Side-chain requirements of a minibinder for a Streptomyces DUF4279 protein

A binder for this site has to satisfy exposed β-strand backbone while covering a mixed surface of greasy and polar side chains, spread over the strands and an adjoining helix. The target is a DUF4279 domain-containing protein from Streptomyces, possibly one domain of it. All structures and binding outcomes described here are computed predictions, not measurements.

Target sequence: MTLAIKKGDLDPGEITRRLNLQPSAVRLPGPDRWDPRGDTDGQWRLQCDERTTKVFSEQLDVILSAIEGQAQILGALKVEGCNVELAVSGYGDNDSQLSFSNSEMARVSRLGIPLTLTPSLSER

Starting binder: DDDEEILSKFTINIGDQEIEIEVYRKDGESYLEIKIKGDGDEIEFNISPEALALFAELIKKLQ

Folding the sequences together gives this model.
Amino acid sequence: MTLAIKKGDLDPGEITRRLNLQPSAVRLPGPDRWDPRGDTDGQWRLQCDERTTKVFSEQLDVILSAIEGQAQILGALKVEGCNVELAVSGYGDNDSQLSFSNSEMARVSRLGIPLTLTPSLSER
Amino acid sequence: DDDEEILSKFTINIGDQEIEIEVYRKDGESYLEIKIKGDGDEIEFNISPEALALFAELIKKLQ
Repeated sequence: MTLAIKKGDLDPGEITRRLNLQPSAVRLPGPDRWDPRGDTDGQWRLQCDERTTKVFSEQLDVILSAIEGQAQILGALKVEGCNVELAVSGYGDNDSQLSFSNSEMARVSRLGIPLTLTPSLSER
Repeated sequence: DDDEEILSKFTINIGDQEIEIEVYRKDGESYLEIKIKGDGDEIEFNISPEALALFAELIKKLQ
């Protein structure tokens, strides 16, 4: 599960400072003008380590506990032109399903950011 | 037997994907379950903040 913040001219160090959170991964905006599209966005990502906890509700609690106090800053980043999303991937053993309790849904909705689901039908 | 009671169920079709949303009660607590039905490669379903707010209201009203 990943909080992802992307922008064409992203300064990941400023994101870290404003959120007071160390990211799991960053990518600097690409100066790769050799790419005709020139679409190498800067990225700031905070990931819940699935190897530490495989339980969806625990992963969700870990990441929400880290970021829900920062919902106002996340909103400001959106207004400043960042793409901000919470991404859930690689879930669903056989059925590609997620369950949210009443409190979990309320916590997620209060972030004010989209939720992106990428179920992998991998039997791997 | 599971103490699951389905309170509401609706289906959204997006392209070749079927997305089923259920609100159910289990052990006195309400849950919203998102099921993605279909075979294939990686599926990406983006739920807007507005839709999440509606889901939160839905599960709250149905508990």

The 63-residue binder pairs its third strand with the target's Ser96 to Asn102 and its fourth with Leu115 to Leu117, while its helix lies against the target's Met105. Every residue named with a number above 63 belongs to the target, and the rest to the binder. Each trial is compared with the template, the best design up to that point.

Trial 1 changes Leu32 to Phe, Glu33 to Arg and Ile43 to Gln, and is expected to hurt binding badly. Phe32 keeps the backbone hydrogen bond to Phe100 and the contact with Met105. Arg33 stays against Gln97 but lacks the glutamate's bond to Ser99, and Gln43 gives up the isoleucine's nonpolar packing with Pro119 and Leu121. No one mutation can be blamed.

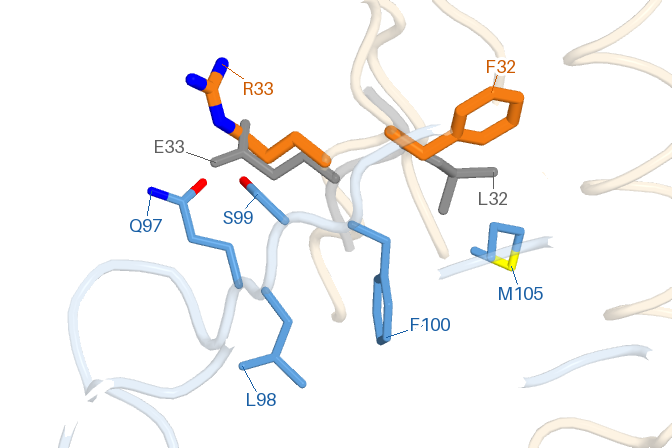
Leu32 to Phe and Glu33 to Arg near target Gln97, Ser99, Phe100 and Met105, with old side chains gray, new ones orange and target residues blue. These views use one predicted model apiece and draw its polar contacts as dashes; some don't hold up in repeat predictions, and the text doesn't count them.

In trial 2, Leu32 to Val alone is expected to hurt severely. The leucine pairs with Phe100 and reaches Met105, whereas the variant cannot be placed reliably on the target. A shorter, β-branched side chain probably fills this space poorly.

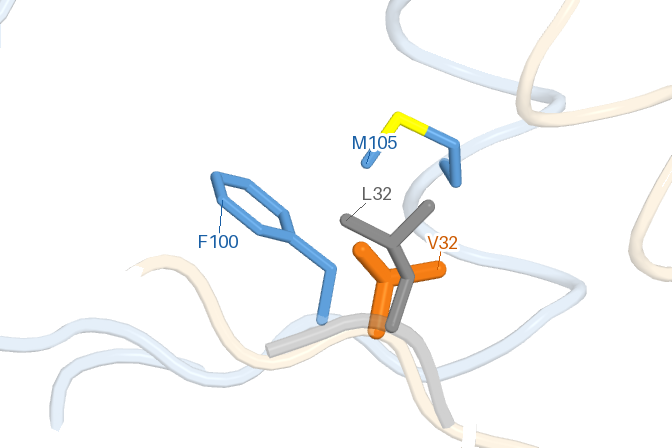
Leu32 to Val beside target Phe100 and Met105.

Trial 3, Glu33 to Ala with Ile34 to Met, is expected to hurt. Alanine cannot hydrogen-bond to Ser99. Met34 retains the pairing with Leu98 and contact with Leu117, and also reaches Phe100, but on the binder's helix Leu52 parts from Pro114.

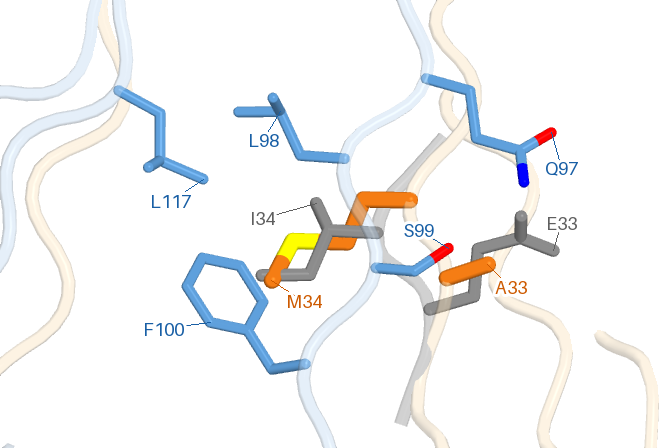
Ile34 to Met and Glu33 to Ala with target Gln97, Ser99, Phe100 and Leu117.

Asp39 to Glu, Phe45 to Glu and Lys60 to Gly, in trial 4, are expected to hurt greatly. Position 45 keeps its backbone bond to Leu117 but loses the ring's packing there, and a carboxylate is a poor neighbor for leucine. Positions 39 and 60 have little or no target contact, although glycine may weaken the helix.

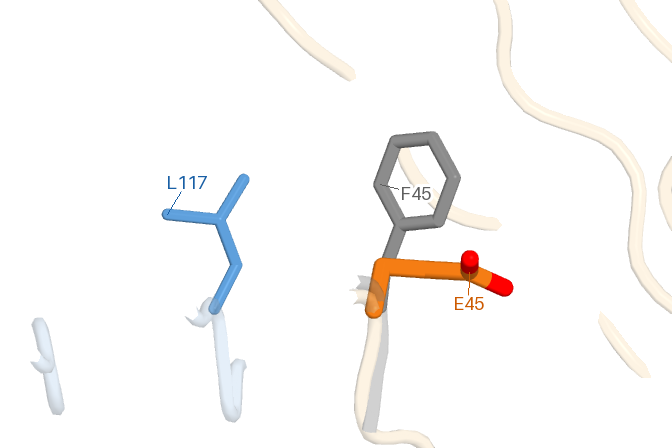
Phe45 to Glu beside target Leu117.

Trial 5 makes Tyr31 to Phe and Ile59 to Thr, a pair expected to hurt. The ring at 31 meets Phe100 and Ser101 with or without its hydroxyl. The smaller, more polar Thr59 keeps Asn102 but no longer reaches Met105, a plausible source of the loss, and Leu52 again leaves Pro114.

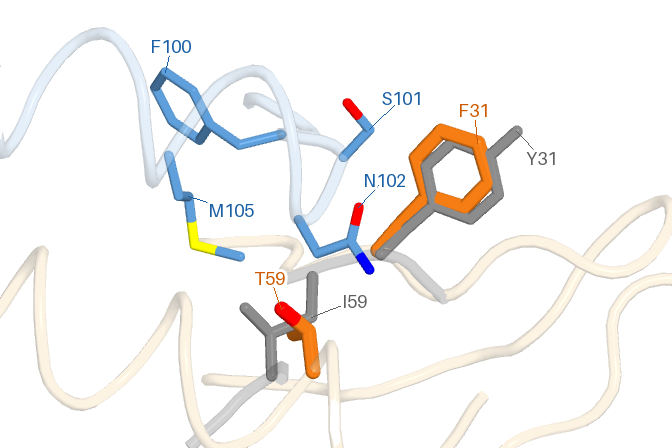
Ile59 to Thr and Tyr31 to Phe near target Phe100, Ser101, Asn102 and Met105.

Trial 6 combines Ser30 to Thr, Leu32 to Tyr and Phe55 to Gly, and is expected to hurt heavily. No dependable complex is predicted. In the template, Ser30 pairs with Asn102, and both Leu32 and Phe55 touch Met105, so the mutations may dismantle the nonpolar enclosure around that methionine.

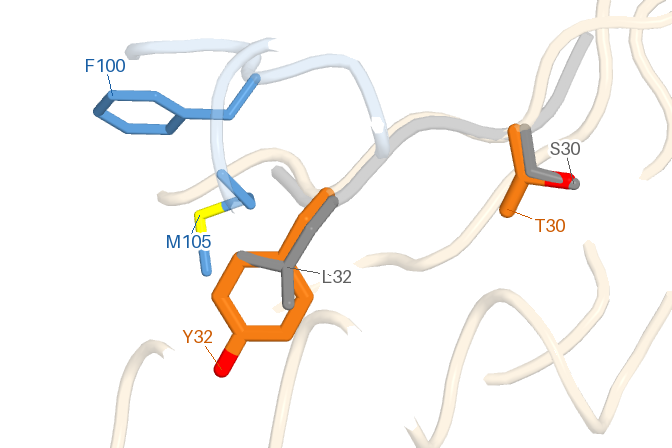
Leu32 to Tyr and Ser30 to Thr with target Phe100 and Met105.

For trial 7, Glu33 to Trp, Lys35 to Thr and Ile43 to Asn are together expected to hurt. Trp33 rests against Gln97 without bonding to Ser99, Thr35 adds Asp95 to its Gln97 contact, and Asn43 only grazes Pro119 and its neighbors. Nonpolar packing also shifts: Ile34 loses Leu117, and Leu52 trades Pro114 for Met105.

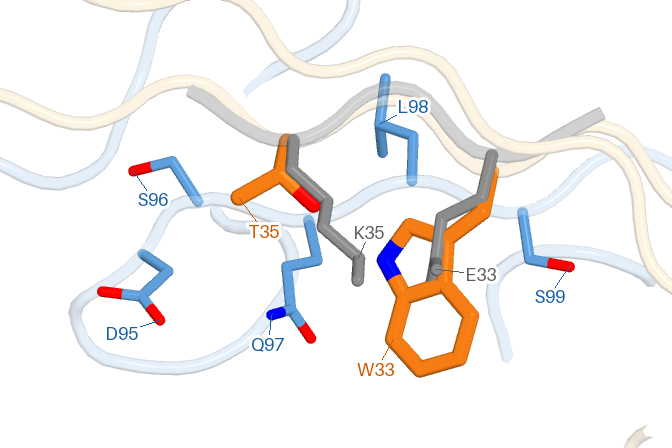
Glu33 to Trp and Lys35 to Thr along target Asp95 to Ser99.

Trial 8 introduces Phe45 to Ala, Ala56 to Glu and Gln63 to Tyr, which are expected to hurt. Glu56 exchanges Met105 for Ala106 and a hydrogen bond to Ser109. However, Ala45 is too short to pack with Leu117, and Tyr63 drops the bond to Asn102. Leu32, Ile47 and Leu52 lose Met105, Leu115 and Pro114, respectively, so the new polar bond comes with widespread loosening.

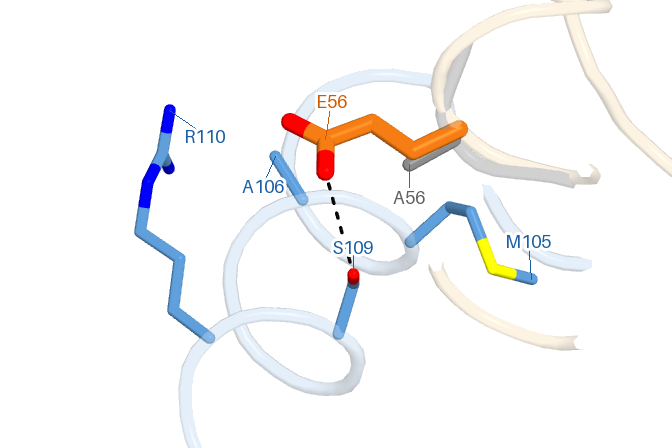
Ala56 to Glu near target Met105, Ala106 and Ser109.

In trial 9, Glu42 to Pro and Ile59 to Met are expected to help. Where the glutamate only brushed Thr118, Pro42 sits against Asp93 and Pro119, perhaps stiffening its loop. The longer, flexible Met59 adds Ser101 to Asn102 and Met105. Nearby, Glu44 gains Thr118, Lys35 loses Gln97, and Ile36 and Ile43 leave Pro119. Credit cannot be divided, and both mutations enter the template.

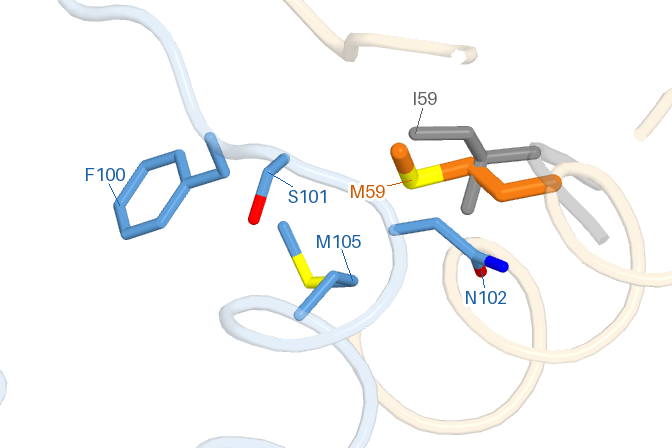
Ile59 to Met with target Ser101, Asn102 and Met105.

Trial 10 changes Tyr24 to Trp, Leu32 to Phe and Ile43 to Glu, and is expected to hurt. Trp24 loses the tyrosine's hydrogen bond to Ser99, and Glu43 loses a backbone bond that Ile43 makes with Gly92 in this template. Phe32 adds side-chain contact with Phe100, but Tyr31 is drawn away from it. Glu33 and Leu52 also lose packing with Gln97 and Val108, respectively.

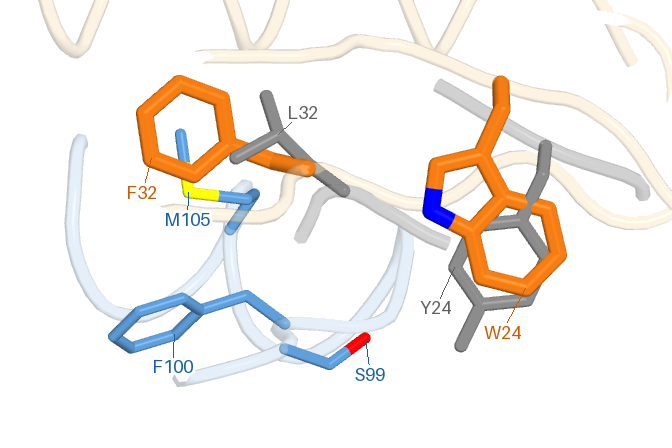
Leu32 to Phe and Tyr24 to Trp near target Ser99, Phe100 and Met105.

Glu33 to Arg, on its own in trial 11, is expected to help and is carried forward. Arginine lies against Gln97 without the hydrogen bond that glutamate now makes there, and Lys35 regains its Gln97 contact. These contacts explain little. Positive charge may suit a strand bearing the target's Asp95, although no salt bridge appears. The same mutation featured in trial 1, showing how a group can conceal a potentially useful member.

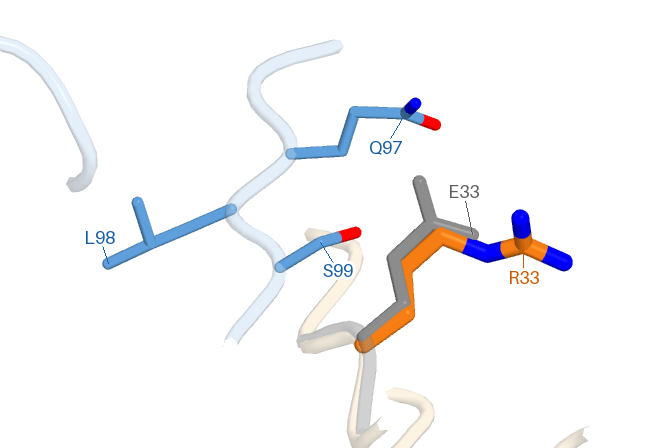
Glu33 to Arg beside target Gln97, Leu98 and Ser99.

Trial 12 brings together Leu32 to Phe, Glu44 to Pro and Phe45 to Tyr, and they are expected to hurt. Phe32 touches both Phe100 and Met105, but Phe55 loses Met105, possibly through crowding. Pro44 surrenders close contact with Thr116 and Thr118, while Tyr45 keeps only its backbone bond to Leu117.

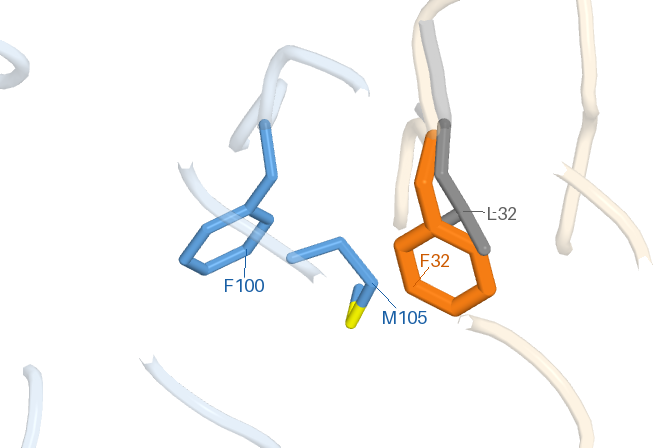
Leu32 to Phe with target Phe100 and Met105.

The single mutation of trial 13, Arg33 to Gln, is expected to hurt. Both side chains lie against Gln97, so contacts do not account for the difference. The outcome fits a preference for arginine's charge or length.

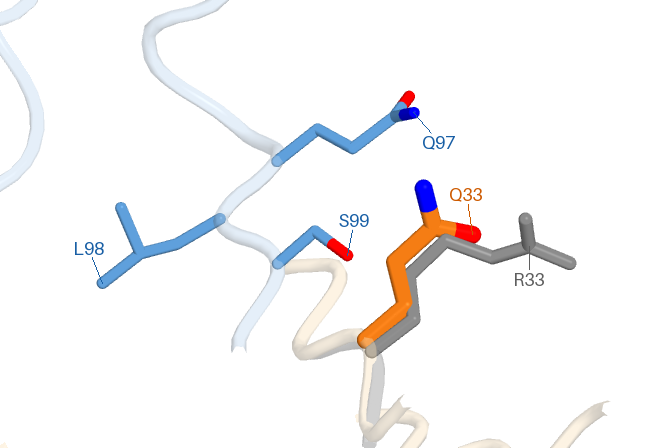
Arg33 to Gln beside target Gln97, Leu98 and Ser99.

Trial 14, with Gln17 to Arg, Pro42 to Phe and Gln63 to Lys, is expected to leave binding about the same. Gln17 scarcely met Asn94, whereas Arg17 hydrogen-bonds to the backbone of Gly92, and Phe42 touches Gly92 as well as Pro119. Lys63 loses the bond and packing with Asn102. Gains and losses may cancel, and the template is retained.

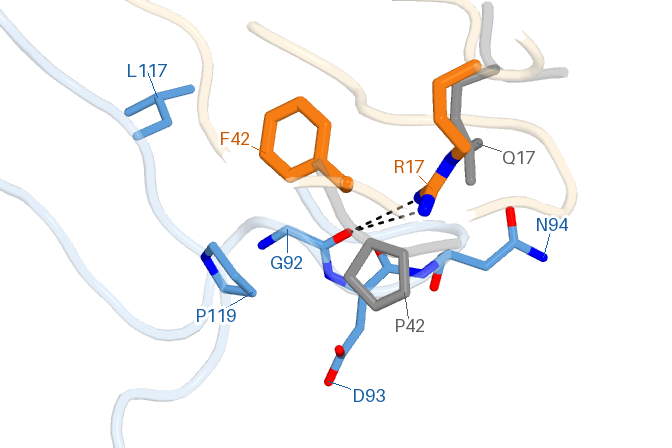
Pro42 to Phe and Gln17 to Arg near target Gly92, Asn94 and Pro119.

In trial 15, Ser30 to Val, Asn46 to Thr and Pro49 to Ala are expected to help, and all join the template. Val30 preserves the backbone bond to Asn102, Thr46 the hydrogen bond to Thr116, and Ala49 the contacts with Gly112 and Ile113, though not Pro114. Phe45 and Ile47 lose packing with Leu117 and Leu115, and Gln63 loses its bond to Asn102. Since contacts do not explain the gain, it may reflect the preference of valine and threonine for strands and of alanine for helices.

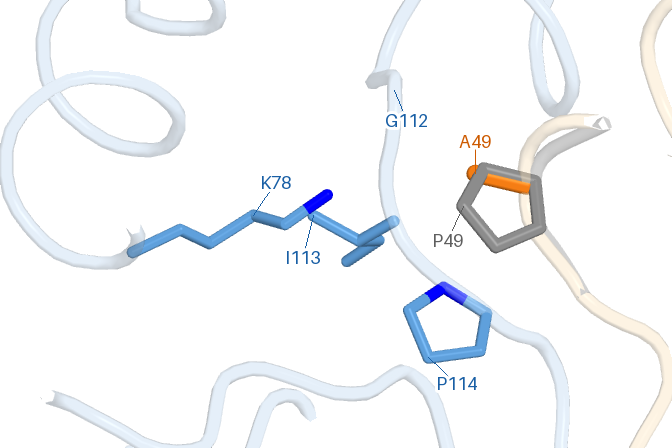
Pro49 to Ala near target Gly112, Ile113 and Pro114.

Trial 16 changes Leu32 to Ile, Arg33 to His and Ala53 to Val, and is expected to hurt sharply. The variant has no trustworthy placement on the target. Like valine, Ile32 branches close to the backbone and may fit poorly against Met105. Yet the arginine beside Gln97 is also removed, and bulk is added near Ser109, so the cause is uncertain.

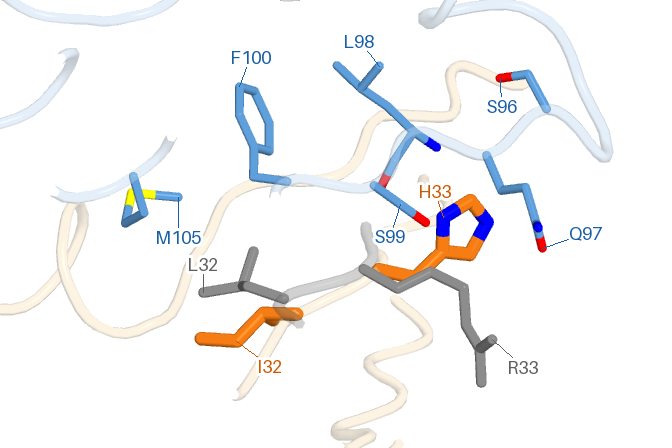
Leu32 to Ile and Arg33 to His, laid onto the earlier design's pose, with target Gln97, Phe100 and Met105.

With Ile34 to Leu, Lys35 to Arg and Ala49 to Met, trial 17 is expected to make little difference, and the template stands. Leu34 still pairs with Leu98 but loses Leu117, Arg35 adds a hydrogen bond to Gln97, and Met49 touches the same residues as alanine. Ile36 gains Asp93, while Gly38 loses its backbone bond to Asn94.

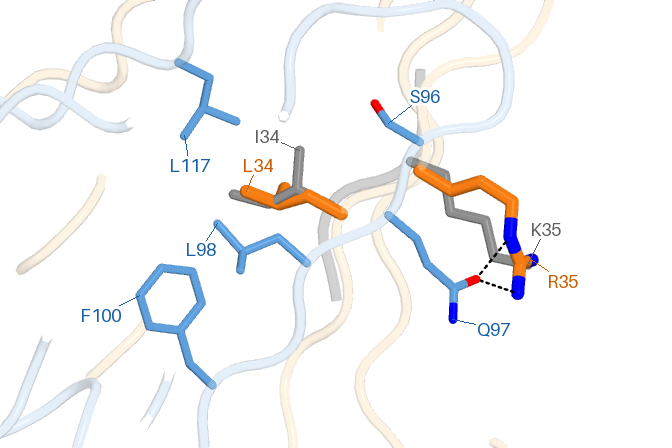
Ile34 to Leu and Lys35 to Arg with target Gln97, Leu98 and Leu117.

The best design overall comes from trial 15 and carries Val30, Arg33, Pro42, Thr46, Ala49 and Met59. Its interface is modelled with confidence, and it is predicted to bind far better than the starting binder.

Final binder: DDDEEILSKFTINIGDQEIEIEVYRKDGEVYLRIKIKGDGDPIEFTISAEALALFAELMKKLQ

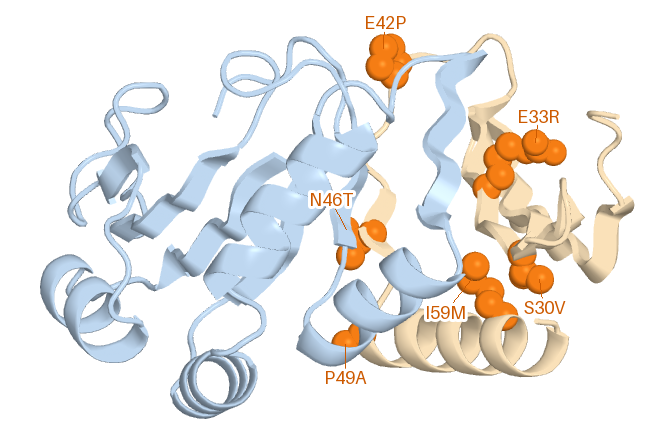
The whole final complex, with the target pale blue, the binder pale orange and side chains that differ from the start as orange spheres.

The predictions favor a binder that pairs with both target strands, through positions 30, 32, 34 and 36 on one side and 45 and 47 on the other, and encloses the target's Met105 with Leu32, Leu52, Ala56 and Met59. Leucine at 32 is the clearest preference: valine alone is very costly, and isoleucine, phenylalanine and tyrosine appear only in poorer combinations. Arginine at 33, beside Gln97, is favored over both glutamate and glutamine.

Support elsewhere comes from grouped mutations and is less certain. It points to an aliphatic residue at 34 near Leu117, proline or possibly phenylalanine at 42 against Pro119, strand-forming residues at 30 and 46, and a long nonpolar side chain at 59, with latitude at 49. The predictions discourage polar replacements for Ile43, substitutions for Phe45 and thinning of the nonpolar cover over Met105, and suggest that an added contact is not in itself a sign of a better design.